Scientist: What part of the target does this minibinder cover?

Colleague: A largely hydrophobic, mostly helical surface on a Panacea domain-containing protein from Bacillales, bordered by lysines and a loop tryptophan. The binder lays its second and third helices across it. Every structure and effect on binding discussed here is computed, not measured.

Scientist: The target sequence is MIMVDNWKGGFYMLSVYTIAKYFLARSVPDSEQAITPLKLQKLVYYAQAWHYTLFNKQLFDEEIEAWVHGPVCPPLYNYYRNYGFEVIKKPRESKEIIKLIGSNKSTKALLEFVWDLYGRHTGKELEDLTHREDPWKKARKNTGDYEHSNNVITLESMKTYYKRSLKGVK

The starting binder is MRTKEEYERIIDDIFRQLTEAKRSGSSEEARKKFAELIDELEKLLDEIEEKDIEFFFKMLKRHVKLLERLSR

Predicted structure:
Amino acid sequence: MIMVDNWKGGFYMLSVYTIAKYFLARSVPDSEQAITPLKLQKLVYYAQAWHYTLFNKQLFDEEIEAWVHGPVCPPLYNYYRNYGFEVIKKPRESKEIIKLIGSNKSTKALLEFVWDLYGRHTGKELEDLTHREDPWKKARKNTGDYEHSNNVITLESMKTYYKRSLKGVK
Amino acid sequence: MRTKEEYERIIDDIFRQLTEAKRSGSSEEARKKFAELIDELEKLLDEIEEKDIEFFFKMLKRHVKLLERLSR
């Protein structure tokens, strides 16, 4: 199959907060690599989606819901809501987070892959991208364009879509 | 089992052929080269050891960026 299990069996699951803080530690405020709350949500979404697609194992336990402005992890939304639309500062524990993630080569490589693909896009550009992709669209089935939804975007819908996208099939 | 260097040469060659098939407008050849490239990436992921996982993501990133260029 497409997953390699022989060296991943001892890896523990991370919290979405650790993943988010890795991206924030990686960010460069005052540049295209700055992170707002909207952008942060999309980055953690893509991290979970690609991790599950490639390794058949979720990166974090927290669920992702299909909100109006794209995929959102609700506890992470509440954690950073006071920033509103502003750029989030690098965490005080940036060095510790980088060291923790760096101790697992596959996790670091996955997060850097996500950063390399998405890190220079604005939150709005990433929102628009997720609106065109099946995981969000299918979770929004029969929901109005501006209607709030708590519908979960399932890991299997992520895997199905992103595996297909690698084959060049829409 | 192939080495990392052998995978790189094989993938690079398929990548070059895919790009040429798209430039020439040969959709059937392009489809064949996509299938070959995906097959090699799946084999690589299946065989790769953790110490070389960065190489896998290097190859995957190139593939994704090619897909983006060709969809423009």

Where do they meet?

Colleague: The binder's I53, F57, L60 and V64, on helix 3, cover a patch that includes target L54, F55, F113 and L117. Binder K61 forms a salt bridge with target D116, and helix 2 reaches target W7, L166 and K167.

Scientist: Taking the best design so far as the incumbent, what does E42→L do in helix 2?

Colleague: E42 has no stable contact with the target. The change is expected to help, and this mutant becomes the incumbent. Leucine only grazes target K163, while binder E50 gains contact with target K105. So little new contact leaves the gain unexplained.

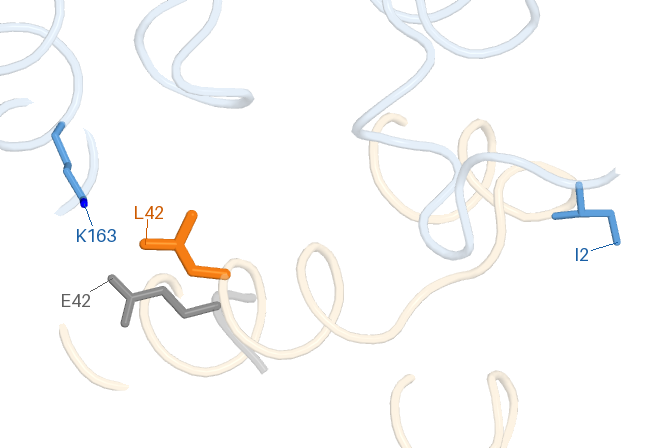
E42→L near target I2 and K163, with the old side chain gray, the new one orange and target residues blue. The close-ups each come from a single predicted structure, whose polar contacts are dashed; the text goes by what most predictions agree on, which may be fewer bonds.

Scientist: And D46→N/F56→V/H63→Y?

Colleague: D46 has a backbone hydrogen bond with target K8. On helix 3, F56 rests on target L54 and H63 hydrogen-bonds to the backbone of target L166. This mutant is predicted to bind much more weakly. Y63 keeps its bond, but N46 and V56 lose their partners, and binder L60 leaves target F113. Thinner hydrophobic packing may contribute, though the changes can't be separated here.

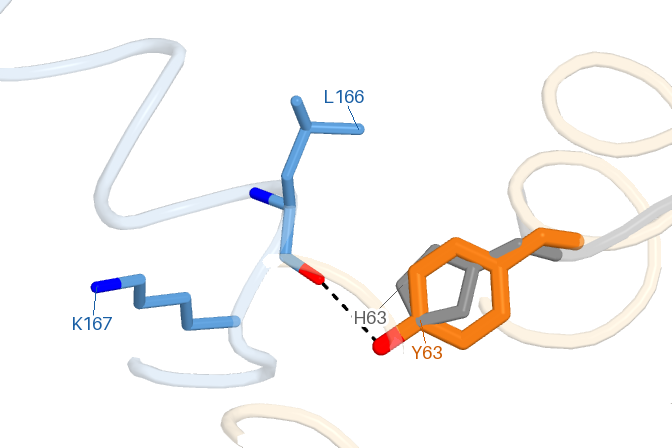
H63→Y beside target L166 and K167.

Scientist: What about K65→R, on helix 3?

Colleague: K65 just brushes target D116. Predicted affinity is essentially unchanged, so the incumbent stays. Arginine keeps the positive charge and sits near target R120, a like charge that presumably offers it nothing.

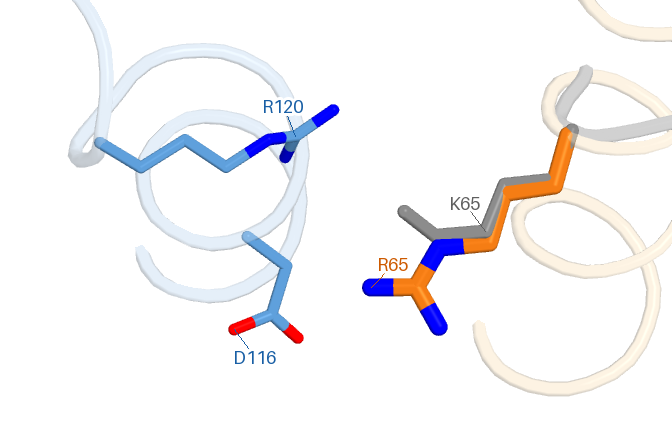
K65→R with target D116 and R120.

Scientist: How does I38→A fare?

Colleague: I38, in helix 2, lies against target L166 and K167. The mutant outperforms the incumbent in silico and replaces it. Alanine retains both contacts, binder D39 gains a salt bridge with target K167, and binder K65 settles onto target L117. A smaller side chain probably lets the helix seat more comfortably.

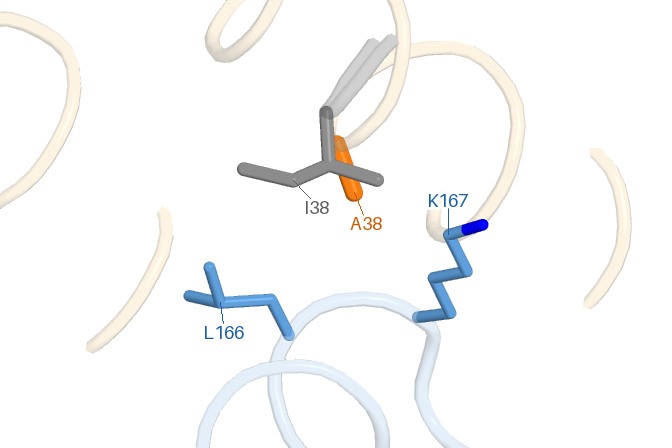
I38→A against target L166 and K167.

Scientist: Suppose we make L42→E/D46→A/F56→Y?

Colleague: L42 grazes target K163, D46 has its backbone bond with target K8, and F56 contacts target L54. The mutant performs about the same in silico and isn't kept. E42 now forms a salt bridge with target K163, A46 loses contact, and Y56 keeps an aromatic ring on target L54. Gains and losses may cancel.

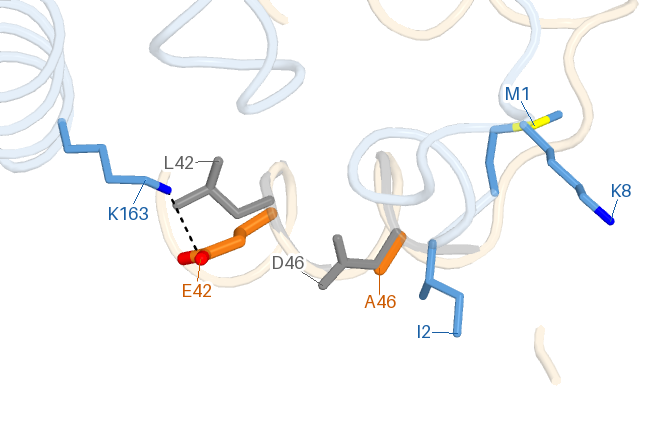
D46→A and L42→E with target M1, I2, K8 and K163.

Scientist: What happens with E47→Y/E50→Q/L60→A?

Colleague: In helix 2, E47 skims target K8 and E50 lies on target W7 and K105. L60 nestles among target L54, F113 and L166. These changes are expected to hurt badly. Y47 finds no partner, Q50 trades target W7 for a hydrogen bond to target N104, and A60 reaches only target F113. Helix 2 also loses backbone bonds with target W7 and K8. A hollow left at 60 is a plausible cause, but it isn't isolated.

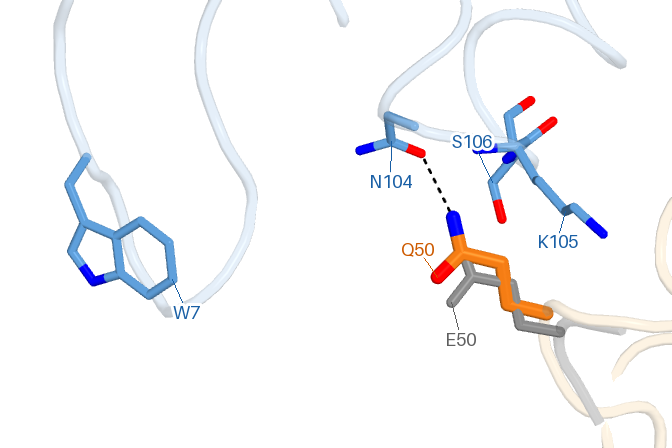
E50→Q among target W7, N104, K105 and S106.

Scientist: Does K65→R behave differently on the present incumbent?

Colleague: Here K65 rests on target L117. Again, no real difference in affinity is expected. Arginine hydrogen-bonds to the backbone of target D116, but its closeness to target R120 may offset that.

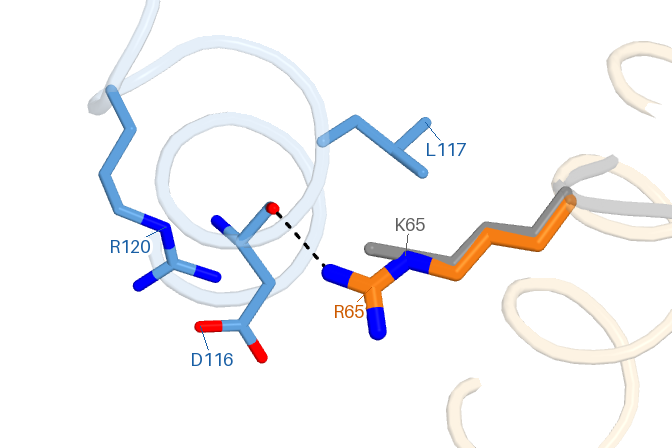
K65→R beside target D116, L117 and R120.

Scientist: And F34→D/A38→L/E50→Y, all in helix 2?

Colleague: F34 lightly touches target L166 and K167, A38 sits against both, and E50 contacts target W7 and K105. The combination is expected to reduce affinity sharply. D34 stays peripheral and L38 keeps the same partners, while Y50 hydrogen-bonds to target D5 and the backbone of target K105. However, binder D39 loses its salt bridge, and binder L45 comes off target L54 and F55. Added bulk at 38 or 50 may dislodge the helix.

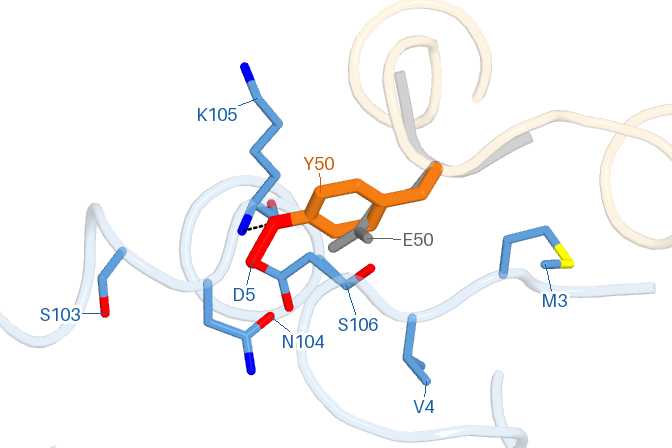
E50→Y with target residues including D5, N104 and K105.

Scientist: What does A38→F do alone?

Colleague: It replaces the methyl group against target L166 and K167. This mutant underperforms in silico. The ring adds contact with target K163, yet the D39 salt bridge goes, as does binder K65's contact with target L117. Both appeared with alanine, suggesting that a small residue here lets other parts of the binder engage.

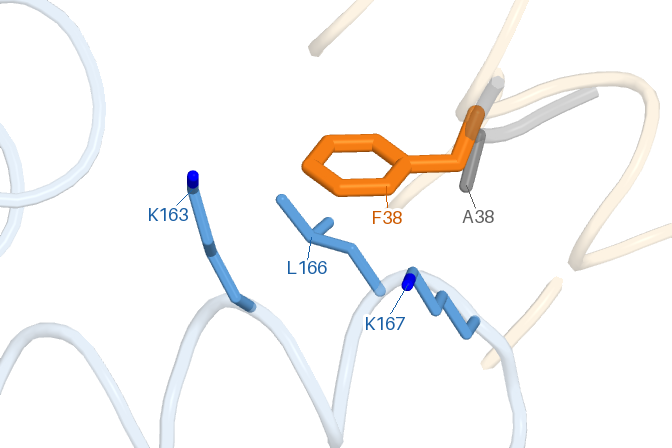
A38→F with target K163, L166 and K167.

Scientist: How about F34→L/E50→L/L60→K?

Colleague: F34 skirts target L166 and K167, E50 meets target W7 and K105, and L60 sits among target L54, F113 and L166. Far weaker binding is predicted, with no reliable placement of the binder from which to read contacts. Burying a lysine among hydrophobic side chains would be costly, though the other changes could contribute.

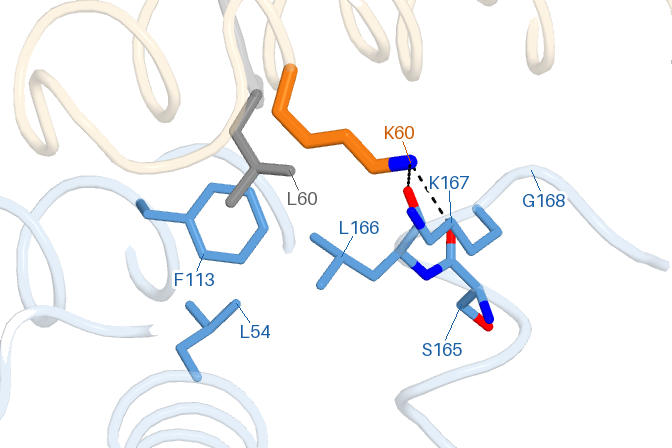
L60→K with target residues including L54, F113 and L166.

Scientist: And E28→A?

Colleague: E28, early in helix 2, makes no lasting contact with the target. The change is expected to be neutral and isn't kept. Alanine makes none either, so the position probably lies outside the interface.

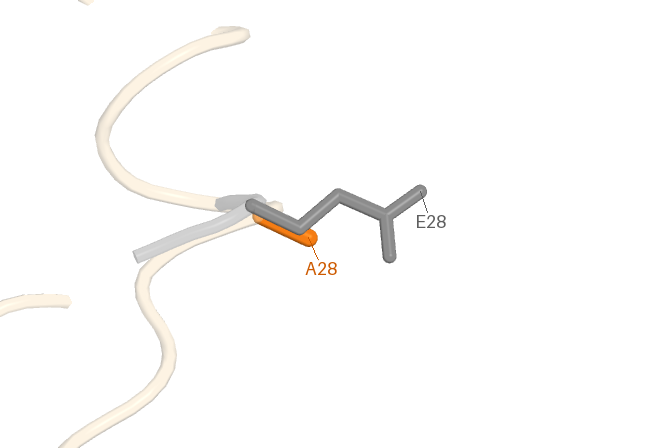
E28→A, with no target residue near enough to draw.

Scientist: What comes of L42→I/E47→Y/K51→L?

Colleague: These helix 2 residues lightly touch target K163, K8 and K105, respectively. The mutant underperforms the incumbent in silico by a wide margin. I42 lies against target K163 and K167, but Y47 and L51 find no partners. The binder shifts, and its L45 loses target F55 and the backbone bond with target K8. That shift may matter, but no single change can be blamed.

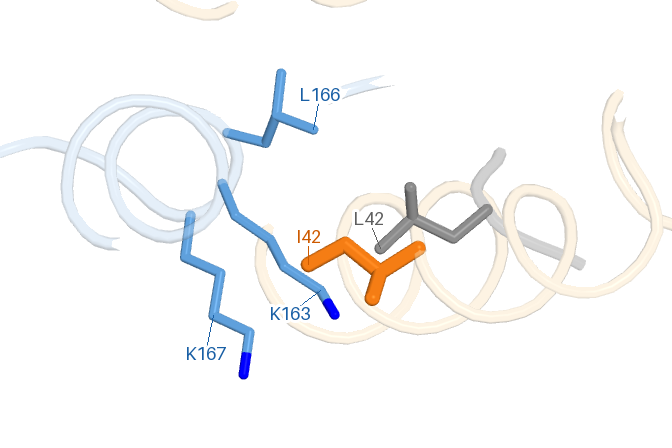
L42→I near target K163, L166 and K167.

Scientist: Then R31→Y/L45→V/E47→W, on the same helix?

Colleague: R31 brushes target K167, and E47 brushes target K8. L45 lies on target L54 and F55 and has a backbone bond with target K8. The set is expected to reduce affinity. Neither new aromatic engages the target. V45 keeps the hydrophobic contacts but loses the bond, and binder I48 loses its backbone bond with target W7, so a looser hold on that loop may be responsible.

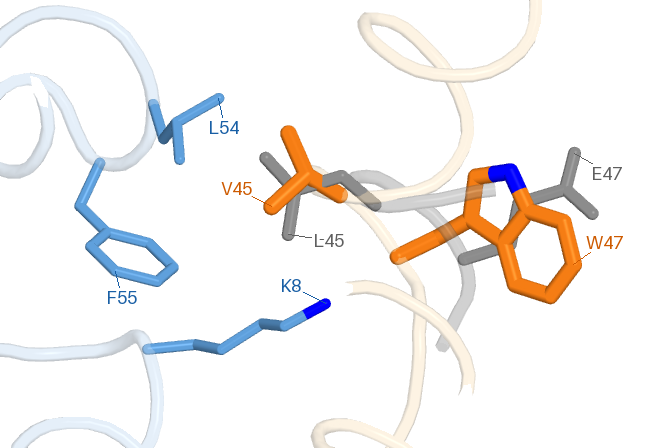
L45→V and E47→W with target K8, L54 and F55.

Scientist: What about H63→Y by itself?

Colleague: H63 hydrogen-bonds to the backbone of target L166. The mutant is predicted to bind more weakly. Tyrosine keeps the bond and adds packing there, but binder A38 loses target L166, and backbone bonds with target W7 and K8 disappear. The larger ring may nudge the binder out of position.

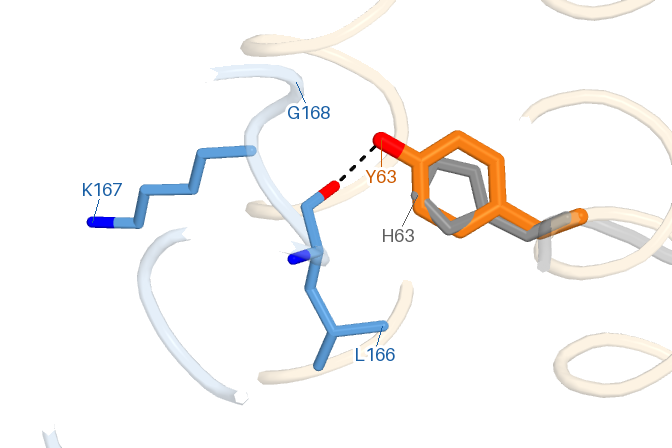
H63→Y next to target L166, K167 and G168.

Scientist: And F34→S?

Colleague: F34 has only glancing contact with target L166 and K167. Predicted binding hardly moves, and the incumbent stays. Serine skims those residues and target G168, so the ring apparently contributes little.

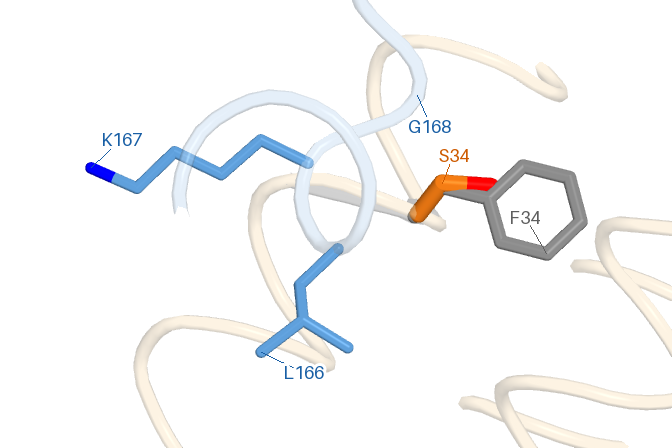
F34→S near target L166, K167 and G168.

Scientist: What does I14→V/E49→M/L66→H do?

Colleague: I14 in helix 1 and L66 in helix 3 have no stable target contacts, while E49 in helix 2 grazes target V4 and W7. This mutant is predicted to bind more tightly and becomes the incumbent. V14 and H66 remain off the interface, but M49 settles against target W7 and F55. The neighborhood rearranges too: binder L42 and L45 gain target I2, while L45 gives up target K8 and L54. Methionine suits aromatic neighbors better than a charged glutamate, making it the likeliest contributor, though it isn't tested alone.

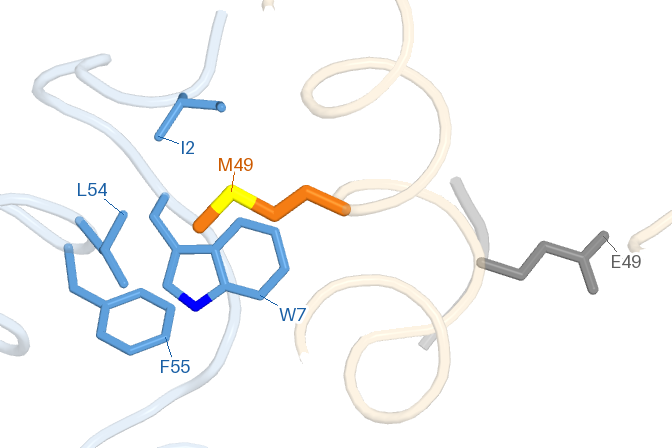
E49→M with target I2, W7, L54 and F55, the old binder laid onto the new pose.

Scientist: How does D46→Y/F57→I/L60→Y compare?

Colleague: D46 now lies against target M1 and I2 and hydrogen-bonds to their backbone. F57 covers target L54, F55, A109, L110 and F113, and L60 adjoins it on target L54, F113 and L166. A large loss of affinity is expected, and the binder has no trustworthy modelled position. Reshaping neighboring core residues while removing the aspartate probably disrupts the fit, with each change's share unknown.

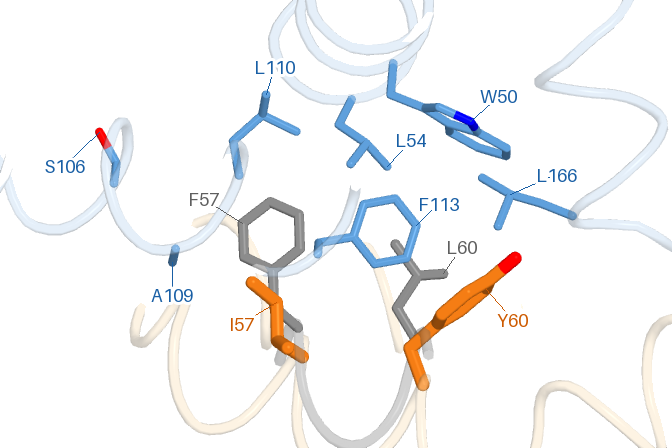
F57→I and L60→Y with target residues including L54, L110, F113 and L166.

Scientist: And L45→K?

Colleague: L45 rests on target I2. This change is expected to hurt severely. Lysine instead lies on target L54 and hydrogen-bonds to its backbone, while binder L42 loses target I2 and K167, and binder D46 loses its bond to target M1. A charge here seems to break up the hydrophobic cluster around the target's N-terminus.

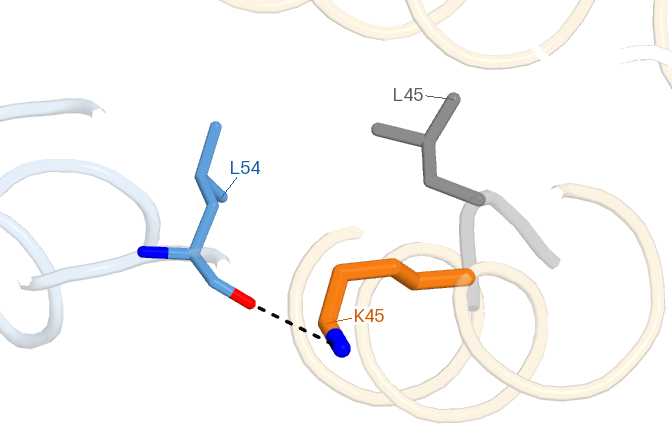
L45→K beside target L54, the old binder laid onto the new pose.

Scientist: Which design comes out best overall?

Colleague: The one carrying I14→V/I38→A/E42→L/E49→M/L66→H. It far outperforms the start in silico, with a confidently predicted interface.

Its sequence is MRTKEEYERIIDDVFRQLTEAKRSGSSEEARKKFAELADELLKLLDEIMEKDIEFFFKMLKRHVKHLERLSR

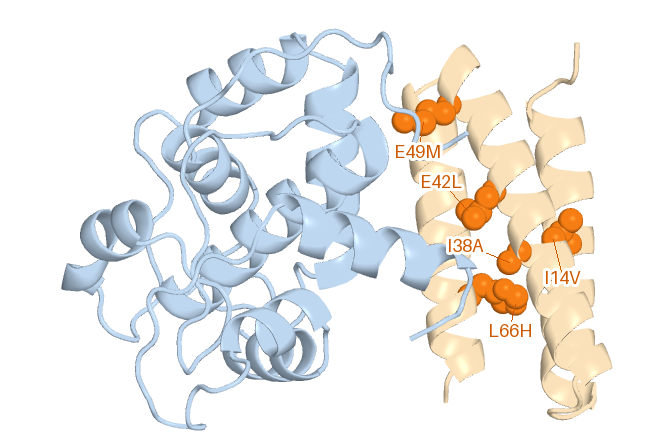
The final complex, target pale blue and binder pale orange, with side chains that differ from the start as orange spheres.

Scientist: So what does this target want from a binder?

Colleague: The predictions favor a hydrophobic face on helix 3, with I53, F56, F57, L60 and V64 covering the patch around target L54, F55 and F113. At its rim, binder K61 pairs with target D116 and binder H63 bonds to the backbone of target L166. On helix 2 they favor a small residue at 38, leucines at 42 and 45 against target I2, and probably methionine at 49 against target W7 and F55, with binder D46 holding the target's N-terminal backbone.

They tolerate alanine at 28, serine at 34 and arginine at 65, and disfavor phenylalanine at 38, lysine at 45 and tyrosine at 63. Every mutant altering 47, 50, 57 or 60 also fares worse, though always with other changes present. Throughout, a new local contact tends not to pay when it costs packing or hydrogen bonds elsewhere.